# Reading a minibinder's interface with terminase

A tyrosine sits among the leucines and isoleucines of a largely helical site on terminase, with charged side chains around the margins. Here a 66-residue minibinder is mutated against that site, and each variant is compared with the working design, the best one so far. All structures and binding outcomes are computational estimates, and none has been measured.

Target sequence, possibly a single domain: MPTPTKPFSVLKSEGKSHRTKAELKVREQGEKALQTSQKIKPKKEVKKNKIAYKEFKRIVSLLDNIDKSDALYENVINRYAMLYAECYEFEEKRERFYNELNKLDEDYALDPDGMTIKEYYDTVSNIQKNILDLDKQLQNKRKMMLDIEKENIMTIASQLRTIPKSVEPAENPLLKVLRGE

Starting binder: NPYASQGPWMVFLEALLQRKKKNYAESIEILTYLANRARAMGDLRLAATVEALRRQVEREKREAEQ

This is the structural model for those sequences.
């Protein structure tokens, strides 16, 4: 872009888009001043777990990029990151039980005299119980994660779709009906 | 699919981020995926919310192209 050679009021009036950016910055600064000044920090347990810490950083980065990072979310984000990691670990454990079941079936087929049929079925049943217990725990943890999302992330999402107005808040129930929520 | 392992409302925020960046095509792609995912889950309220935003982003995209 060529350097302008006109250092007079025309360049200042062309700063109309520049003033619009300044107005947006003042509004942004005012919103940040109302937020807590502290960053969302990872808890010790999150930092020690690679999977949890990676998810924690991803969520904080996402919130930072939409200008909604606030220390008020610190506990909720740390809890969510641990639940995410626990689900990952339980899914891996469930896969190991499936592999153990497959190996048991192969070993029994190759050497059926190595255990009684009762011992075989009891072992199969125990492995299957462990898989079902992990499935139940996974469903519960995923529900907790969804509940956190509904309570915290849906609110942020609603704020991003609607420009806040300095009007009385009596419109919220009507607005929900109009959106079909 | 990079969004398959993420919670649905986190994916929704990603689409809102792309909309804020005026990356309308990317936002629409995410919202289309999420609407399909929500219907497959039987979450009709989420699906309706996602579709409403997708239609709004499509309007914004057309307006930006004028």
């Amino acid at each position: 872009m060529p350097t302008p050679t006109k250092p007079f009021s025309v360049l200042k009036s062309e700063g109309k888009s520049h003033r619009t950016k300044a107005e947006l910055k003042v509004r942004e600064q005012g919103e940040k001043a109302l937020q807590t000044s502290q960053k969302i920090k990872p808890k010790k347990e999150v930092k020690k777990n690679k999977i949890a810490y990676k998810e924690f950083k991803r969520i904080v980065s996402l919130l930072d990029n939409i200008d909604k990072s606030d220390a008020l979310y610190e506990n909720v984000i740390n809890r969510y990151a641990m639940l995410y990691a626990e689900c990952y670990e339980f899914e891996e454990k469930r896969e190991r039980f499936y592999n153990e079941l497959n190996k048991l079936d192969e070993d029994y087929a190759l050497d059926p005299d190595g255990m009684t049929i009762k011992e075989y079925y009891d072992t199969v049943s125990n492995i299957q119980k462990n898989i079902l217990d992990l499935d139940k725990q996974l469903q519960n943890k995923r529900k907790m994660m969804l509940d956190i999302e509904k309570e915290n992330i849906m609110t942020i999402a609603s704020q991003l779709r609607t420009i806040p107005k300095s009007v009385e808040p009596a419109e919220n129930p009507l607005l929900k009906v109009l959106r079909g929520e | 699919n990079p969004y398959a392992s993420q919670g649905p409302w986190m994916v929704f925020l990603e689409a809102l981020l792309q909309r804020k960046k005026k990356n309308y095509a990317e936002s629409i792609e995410i919202l289309t995926y999420l609407a399909n995912r929500a219907r497959a889950m039987g979450d009709l309220r989420l699906a309706a919310t996602v579709e409403a935003l997708r239609r709004q982003v499509e309007r914004e995209k057309r307006e930006a192209e004028q």

At the outset, the binder's first helix makes most of the contacts. Its Trp9, Met10 and Leu13 meet a hydrophobic surface that includes the target's Ile59, Leu62, Tyr80 and Ile153.

## The Asp67 edge and the periphery

Problem: What does Lys20Arg do to the binder's predicted affinity for the target?

Solution: Nothing meaningful. Lys20, on helix 1, forms a salt bridge with the target's Asp67. Arginine keeps the bridge and also leans on target Ile66. Either positive side chain appears to suit the aspartate, and the working design keeps lysine.

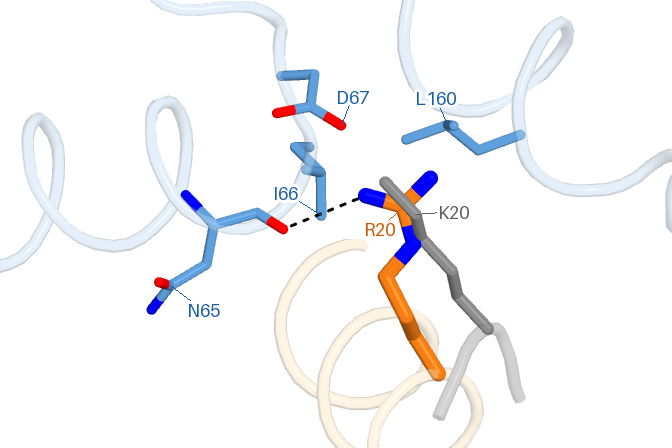
Lys20Arg near target Asn65, Ile66, Asp67 and Leu160, with the old side chain gray, the new one orange and target residues blue. Only one of the repeated predictions is pictured each time, with dashes for its possible hydrogen bonds; the discussion ignores those that don't recur across predictions.

Problem: What's the likely effect of Arg45Lys?

Solution: Likely no real change in binding. In this pose, neither side chain at this helix 3 position makes a lasting contact with the target, so exchanging one positive residue for another has little to alter. Arg45 stays.

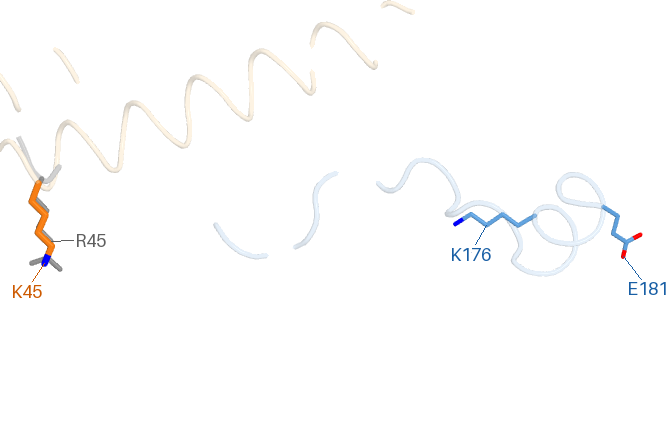
Arg45Lys, shown with target Lys176 and Glu181.

Problem: Does Arg19Lys compromise predicted binding relative to the working design?

Solution: No, it matches it. Arg19, on helix 1, only grazes the target's Leu160 and Arg161, and lysine has no consistent partner. So faint a contact probably contributes little. The mutation is not kept.

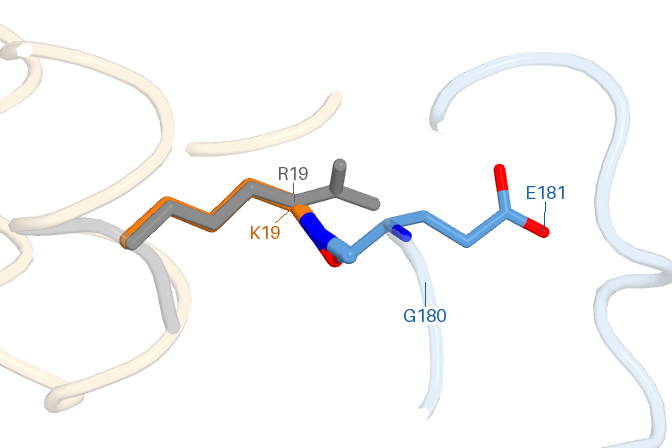
Arg19Lys with target Gly180 and Glu181, the old binder overlaid on the new pose.

## The entrance to helix 1

Problem: What does Gln6Lys do to the modelled affinity?

Solution: It raises it greatly. Gln6, in the loop before helix 1, rests against the target's Arg58 and hydrogen-bonds to it. Lysine still lies along Arg58, but forms a salt bridge with target Glu55 and a hydrogen bond to target Tyr84. These new partners plausibly outweigh the repulsion between the neighbouring positive charges. Gln6Lys enters the working design.

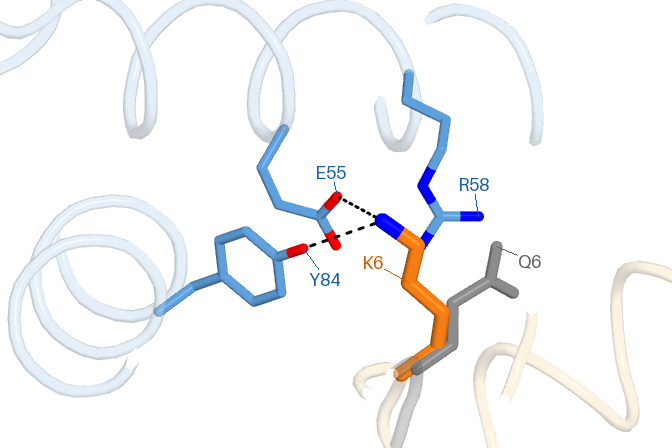
Gln6Lys among target Glu55, Arg58 and Tyr84.

Problem: What's the likely effect of Pro8Ile?

Solution: Likely a large gain in binding. Pro8, early in helix 1, touches the target's Leu146, while isoleucine reaches Glu149 and Ile153 as well. The pose shifts, and the binder's Trp9 gains contacts with target Ile59, Tyr80 and Asn152. Meanwhile, binder Lys6 loses its salt bridge to Glu55, its hydrogen bond to Tyr84 and its packing against Arg58.

Fuller hydrophobic packing seems to more than repay those losses, though the isoleucine's own contacts cannot be separated from the shift. The working design now carries Gln6Lys + Pro8Ile.

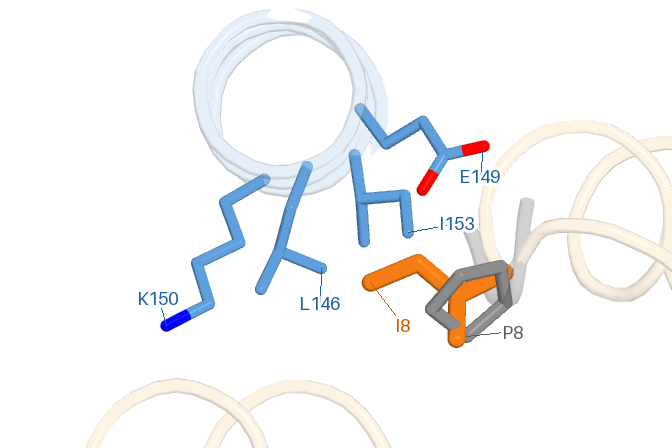
Pro8Ile beside target Leu146, Glu149, Lys150 and Ile153.

## Helix 1 along Asn65 and Ile66

Problem: Does Leu17Asp compromise predicted binding?

Solution: No, the two designs are about level. Leu17 now lies against the target's Asn65, and aspartate does the same, while binder Lys20 picks up target Ile66. With a polar neighbour, this position apparently has no need of a hydrophobic side chain. Leu17 remains.

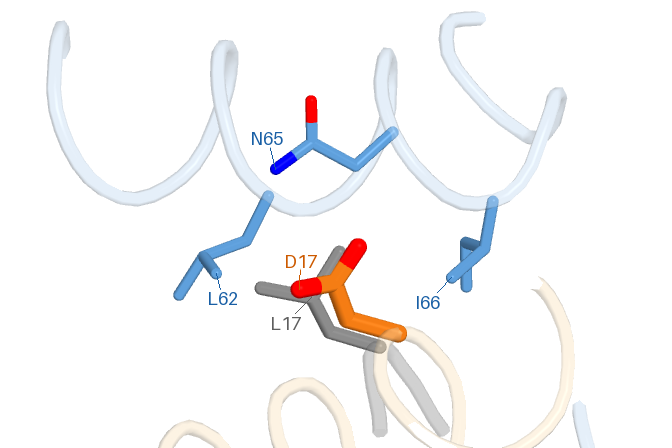
Leu17Asp next to target Leu62, Asn65 and Ile66.

Problem: What does Leu17Lys do to the computed affinity?

Solution: Affinity holds steady. Lysine also preserves the contact with target Asn65, and binder Lys20 again meets target Ile66. Tolerance of both charges suggests that position 17 sits at a rim with access to water. The working design is unchanged.

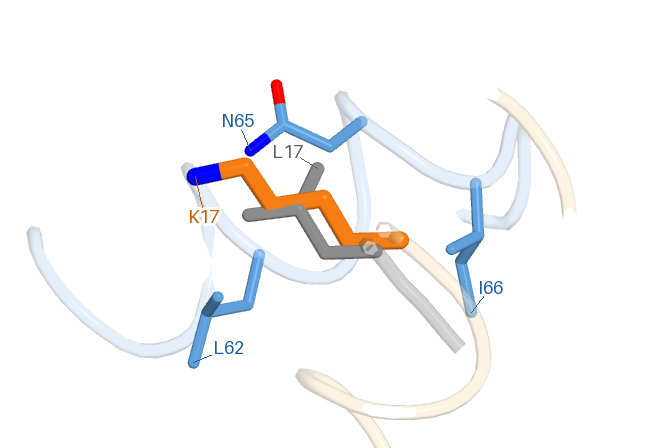
Lys in place of Leu17 (Leu17Lys), with target Leu62, Asn65 and Ile66.

Problem: What's the likely effect of Leu16Glu?

Solution: Binding probably stays much the same. Leu16 touches the target's Ile66 and Leu160, and glutamate retains both. Elsewhere, binder Lys20 gains target Ile66 and binder Leu53 gains target Ala157. Glutamate may lay its carbon stem against the hydrophobic residues while leaving its charge exposed. It is not adopted.

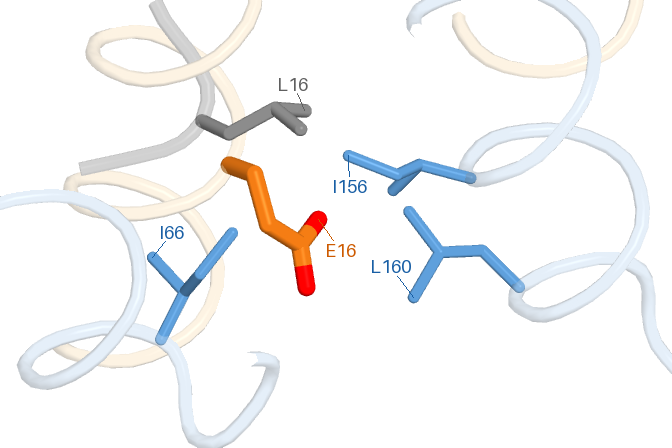
Leu16Glu near target Ile66, Ile156 and Leu160.

## The Lys150 flank and the central hydrophobic surface

Problem: Does Asp43Tyr compromise modelled binding?

Solution: No, it comes out about equal. Asp43, in the loop before helix 3, touches the target's Lys150 and forms a salt bridge with it. Tyrosine gives up the bridge but lies against both Lys150 and target Leu146, and binder Leu46 gains target Met154. The added packing may offset the lost charge pair. Asp43 stays.

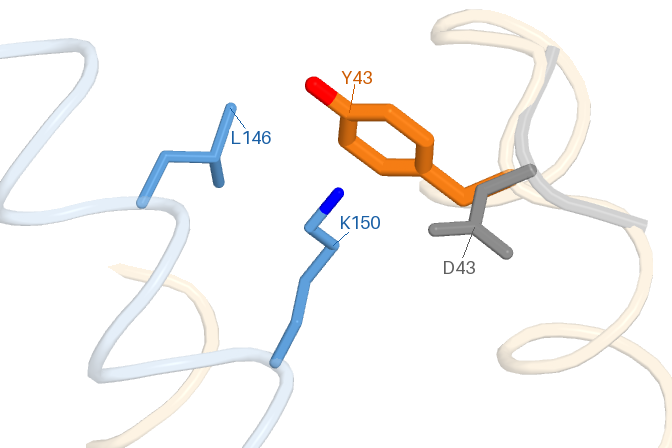
Asp43Tyr beside target Leu146 and Lys150.

Problem: What does Leu13Pro do to the predicted affinity?

Solution: It lowers it sharply. Leu13, midway along helix 1, nestles against the target's Leu62 and Leu63, whereas proline only brushes Leu62 and Ile66. Binder Met10 also loses target Ile59. New contacts from binder Leu46 to target Lys150 and Met154, and from binder Leu53 to target Leu160, do not make up for it.

Proline has a short reach and lacks the backbone NH needed for helical hydrogen bonding, so it probably both underfills the site and strains the helix. Leu13 is retained.

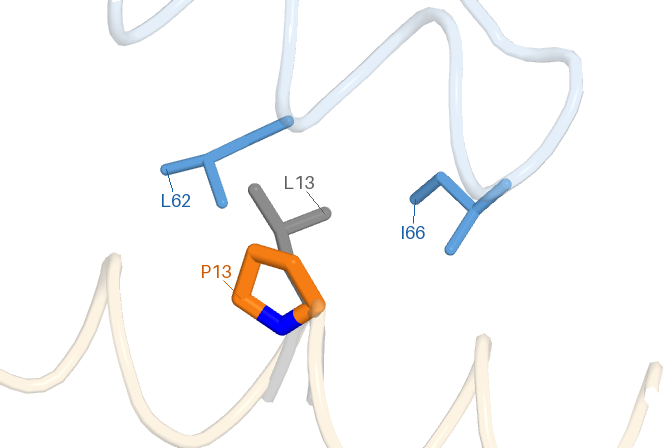
Leu13Pro with target Leu62 and Ile66, the old binder overlaid on the new pose.

Problem: What's the likely effect of Phe12Ile?

Solution: Likely a loss in binding. Phe12, on helix 1, covers the target's Ile153 and Ile156, but isoleucine reaches only Ile153. Binder Arg45 loses target Met154, although binder Trp9, Lys20 and Leu46 gain target Ile148, Ile66 and Met154, respectively. Isoleucine is shorter and branches next to the backbone, which may make it an awkward fit here. Phe12 stays.

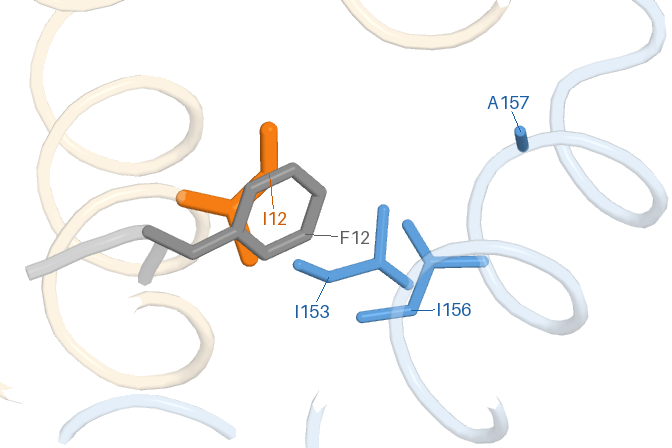
Phe12Ile facing target Ile153, Ile156 and Ala157.

Problem: Does Leu46Lys compromise predicted binding?

Solution: Yes, severely. Leu46, on helix 3, sits against the target's Ile153. Lysine leaves that partner and lies along target Lys150 and Met154. The probable cost is a lost hydrophobic contact, together with a positive charge brought close to another lysine. The working design keeps Leu46.

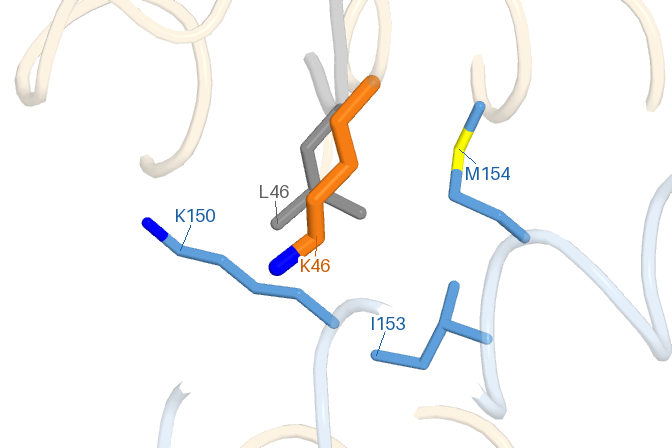
Leu46Lys among target Lys150, Ile153 and Met154.

Problem: What does Leu13Met do to the expected affinity?

Solution: Very little. Methionine keeps leucine's contacts with the target's Leu62 and Leu63 and extends to Ile66. Unlike proline, it is long, flexible and comfortable in a helix, which probably lets it stand in for leucine. The extra contact brings no clear advantage, so Leu13 stays.

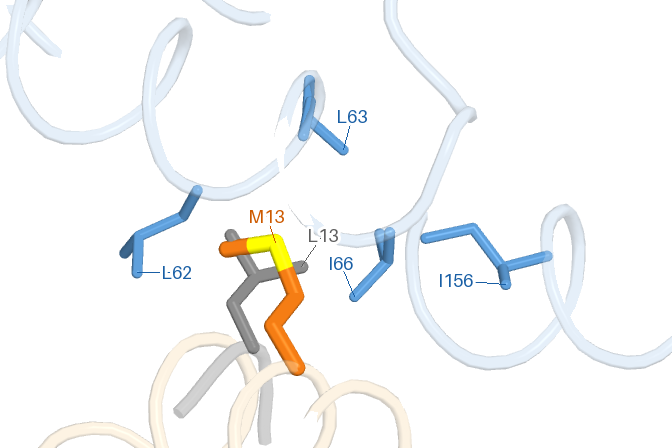
Leu13Met with target Leu62, Leu63, Ile66 and Ile156.

Problem: What's the likely effect of Phe12Met?

Solution: Likely no appreciable change in binding. Methionine holds on to the target's Ile153 and loses Ile156, just as isoleucine does. Losing Ile156 therefore cannot by itself explain isoleucine's poorer result. An unbranched, flexible chain may simply fit better, but the contacts do not settle this. Phe12 remains.

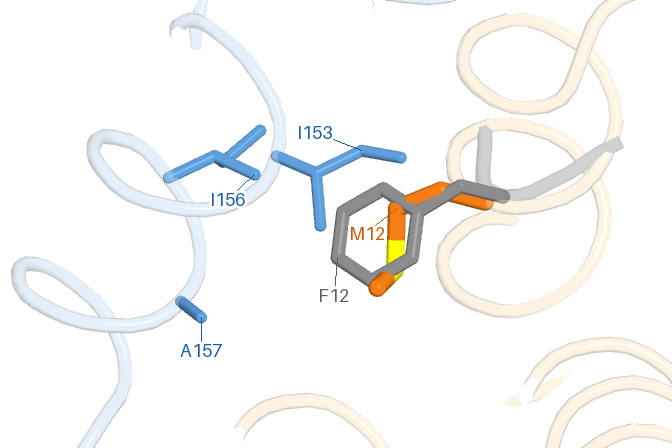
Phe12Met facing target Ile153, Ile156 and Ala157.

## The rim around Met154 and Leu160

Problem: Does Arg45Trp compromise computed binding?

Solution: No, it keeps pace with the working design. In the current pose Arg45 rests on the target's Met154. Tryptophan does too, and binder Leu53 gains target Leu160. The large ring seems to find nothing more to cover, and it is not carried forward.

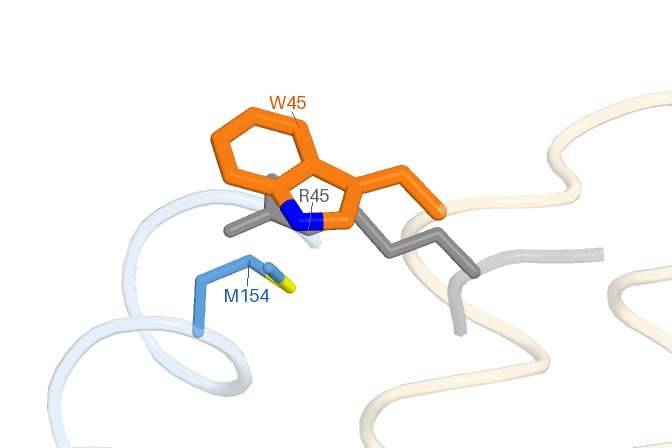
Arg45Trp against target Met154.

Problem: What does Arg45Lys do to predicted affinity, now that position 45 touches the target?

Solution: Again, nothing meaningful. Lysine preserves both the positive charge and the contact with target Met154, so arginine's guanidinium group appears to play no special part. Arg45 stays.

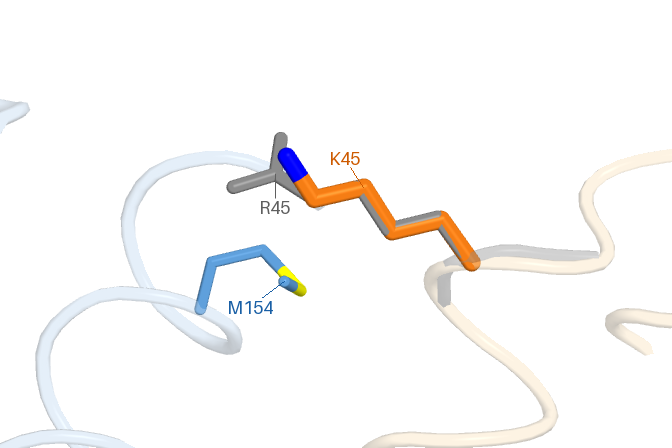
Arg45Lys against target Met154.

Problem: What's the likely effect of Leu16Ala?

Solution: Binding is expected to hold. Alanine keeps the helix 1 contact with target Ile66 but loses Leu160. Binder Leu53 takes up that leucine, and binder Lys20 gains target Asn65 and Ile66. These neighbours may compensate, but since glutamate is also tolerated, position 16 probably demands little. Leu16 is kept.

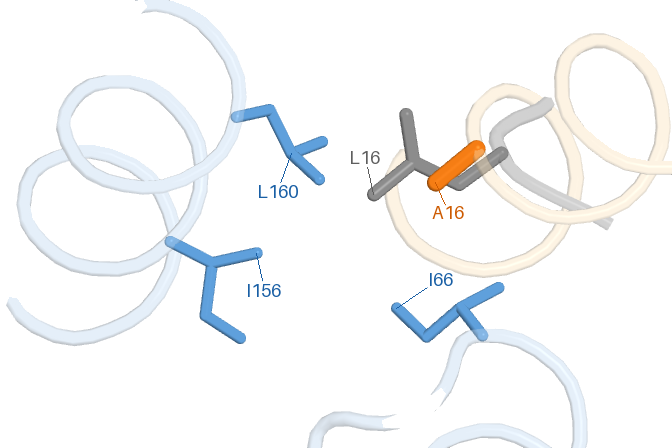
Leu16Ala near target Ile66, Ile156 and Leu160.

Problem: Does Arg45Ser compromise predicted binding?

Solution: No, it roughly matches the working design. Serine only skims the target's Met154, where arginine makes fuller contact, and binder Leu53 gains target Leu160. With lysine, tryptophan and serine all comparable, this side chain seems to contribute little. The mutation is not kept.

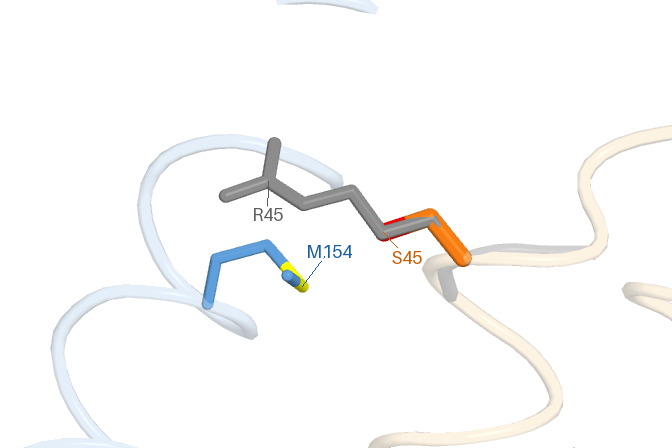
Arg45Ser with target Met154, the old binder overlaid on the new pose.

## The whole interface

The best design carries Gln6Lys + Pro8Ile. It is predicted to bind far better than the starting binder, with a confidently modelled interface.

Final binder: NPYASKGIWMVFLEALLQRKKKNYAESIEILTYLANRARAMGDLRLAATVEALRRQVEREKREAEQ

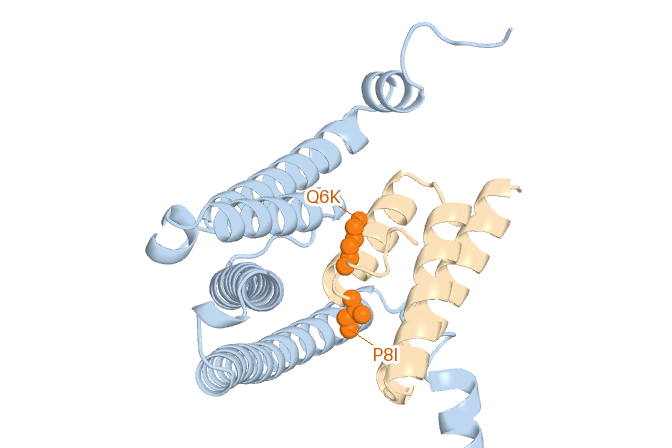
The final complex, with the target pale blue, the binder pale orange and the side chains that differ from the start (Gln6Lys + Pro8Ile) as orange spheres.

## What this target wants from a binder

The predictions favor a hydrophobic face on helix 1, backed by helix 3. Binder Ile8 covers target Leu146, Glu149 and Ile153, and does far better than proline. Position 12 suits phenylalanine or methionine over target Ile153, position 13 suits leucine or methionine against target Leu62 and Leu63, and position 46 favors leucine over lysine beside Ile153. Binder Trp9 and Met10 both meet target Ile59, with Trp9 also reaching Tyr80, but neither is mutated, so their importance is inferred from contacts alone.

The margins appear more permissive. Binder position 20 pairs with target Asp67 as lysine or arginine, position 43 accepts aspartate or tyrosine by target Lys150, and positions 16, 17 and 45 tolerate very different side chains. Lysine at binder position 6 is strongly favored in the earlier pose. In the final pose it sits near the like-charged target Arg58 without its salt bridge, and its value there is untested.

The changes to avoid, according to the predictions, are proline at binder position 13, lysine at 46 and, less severely, isoleucine at 12.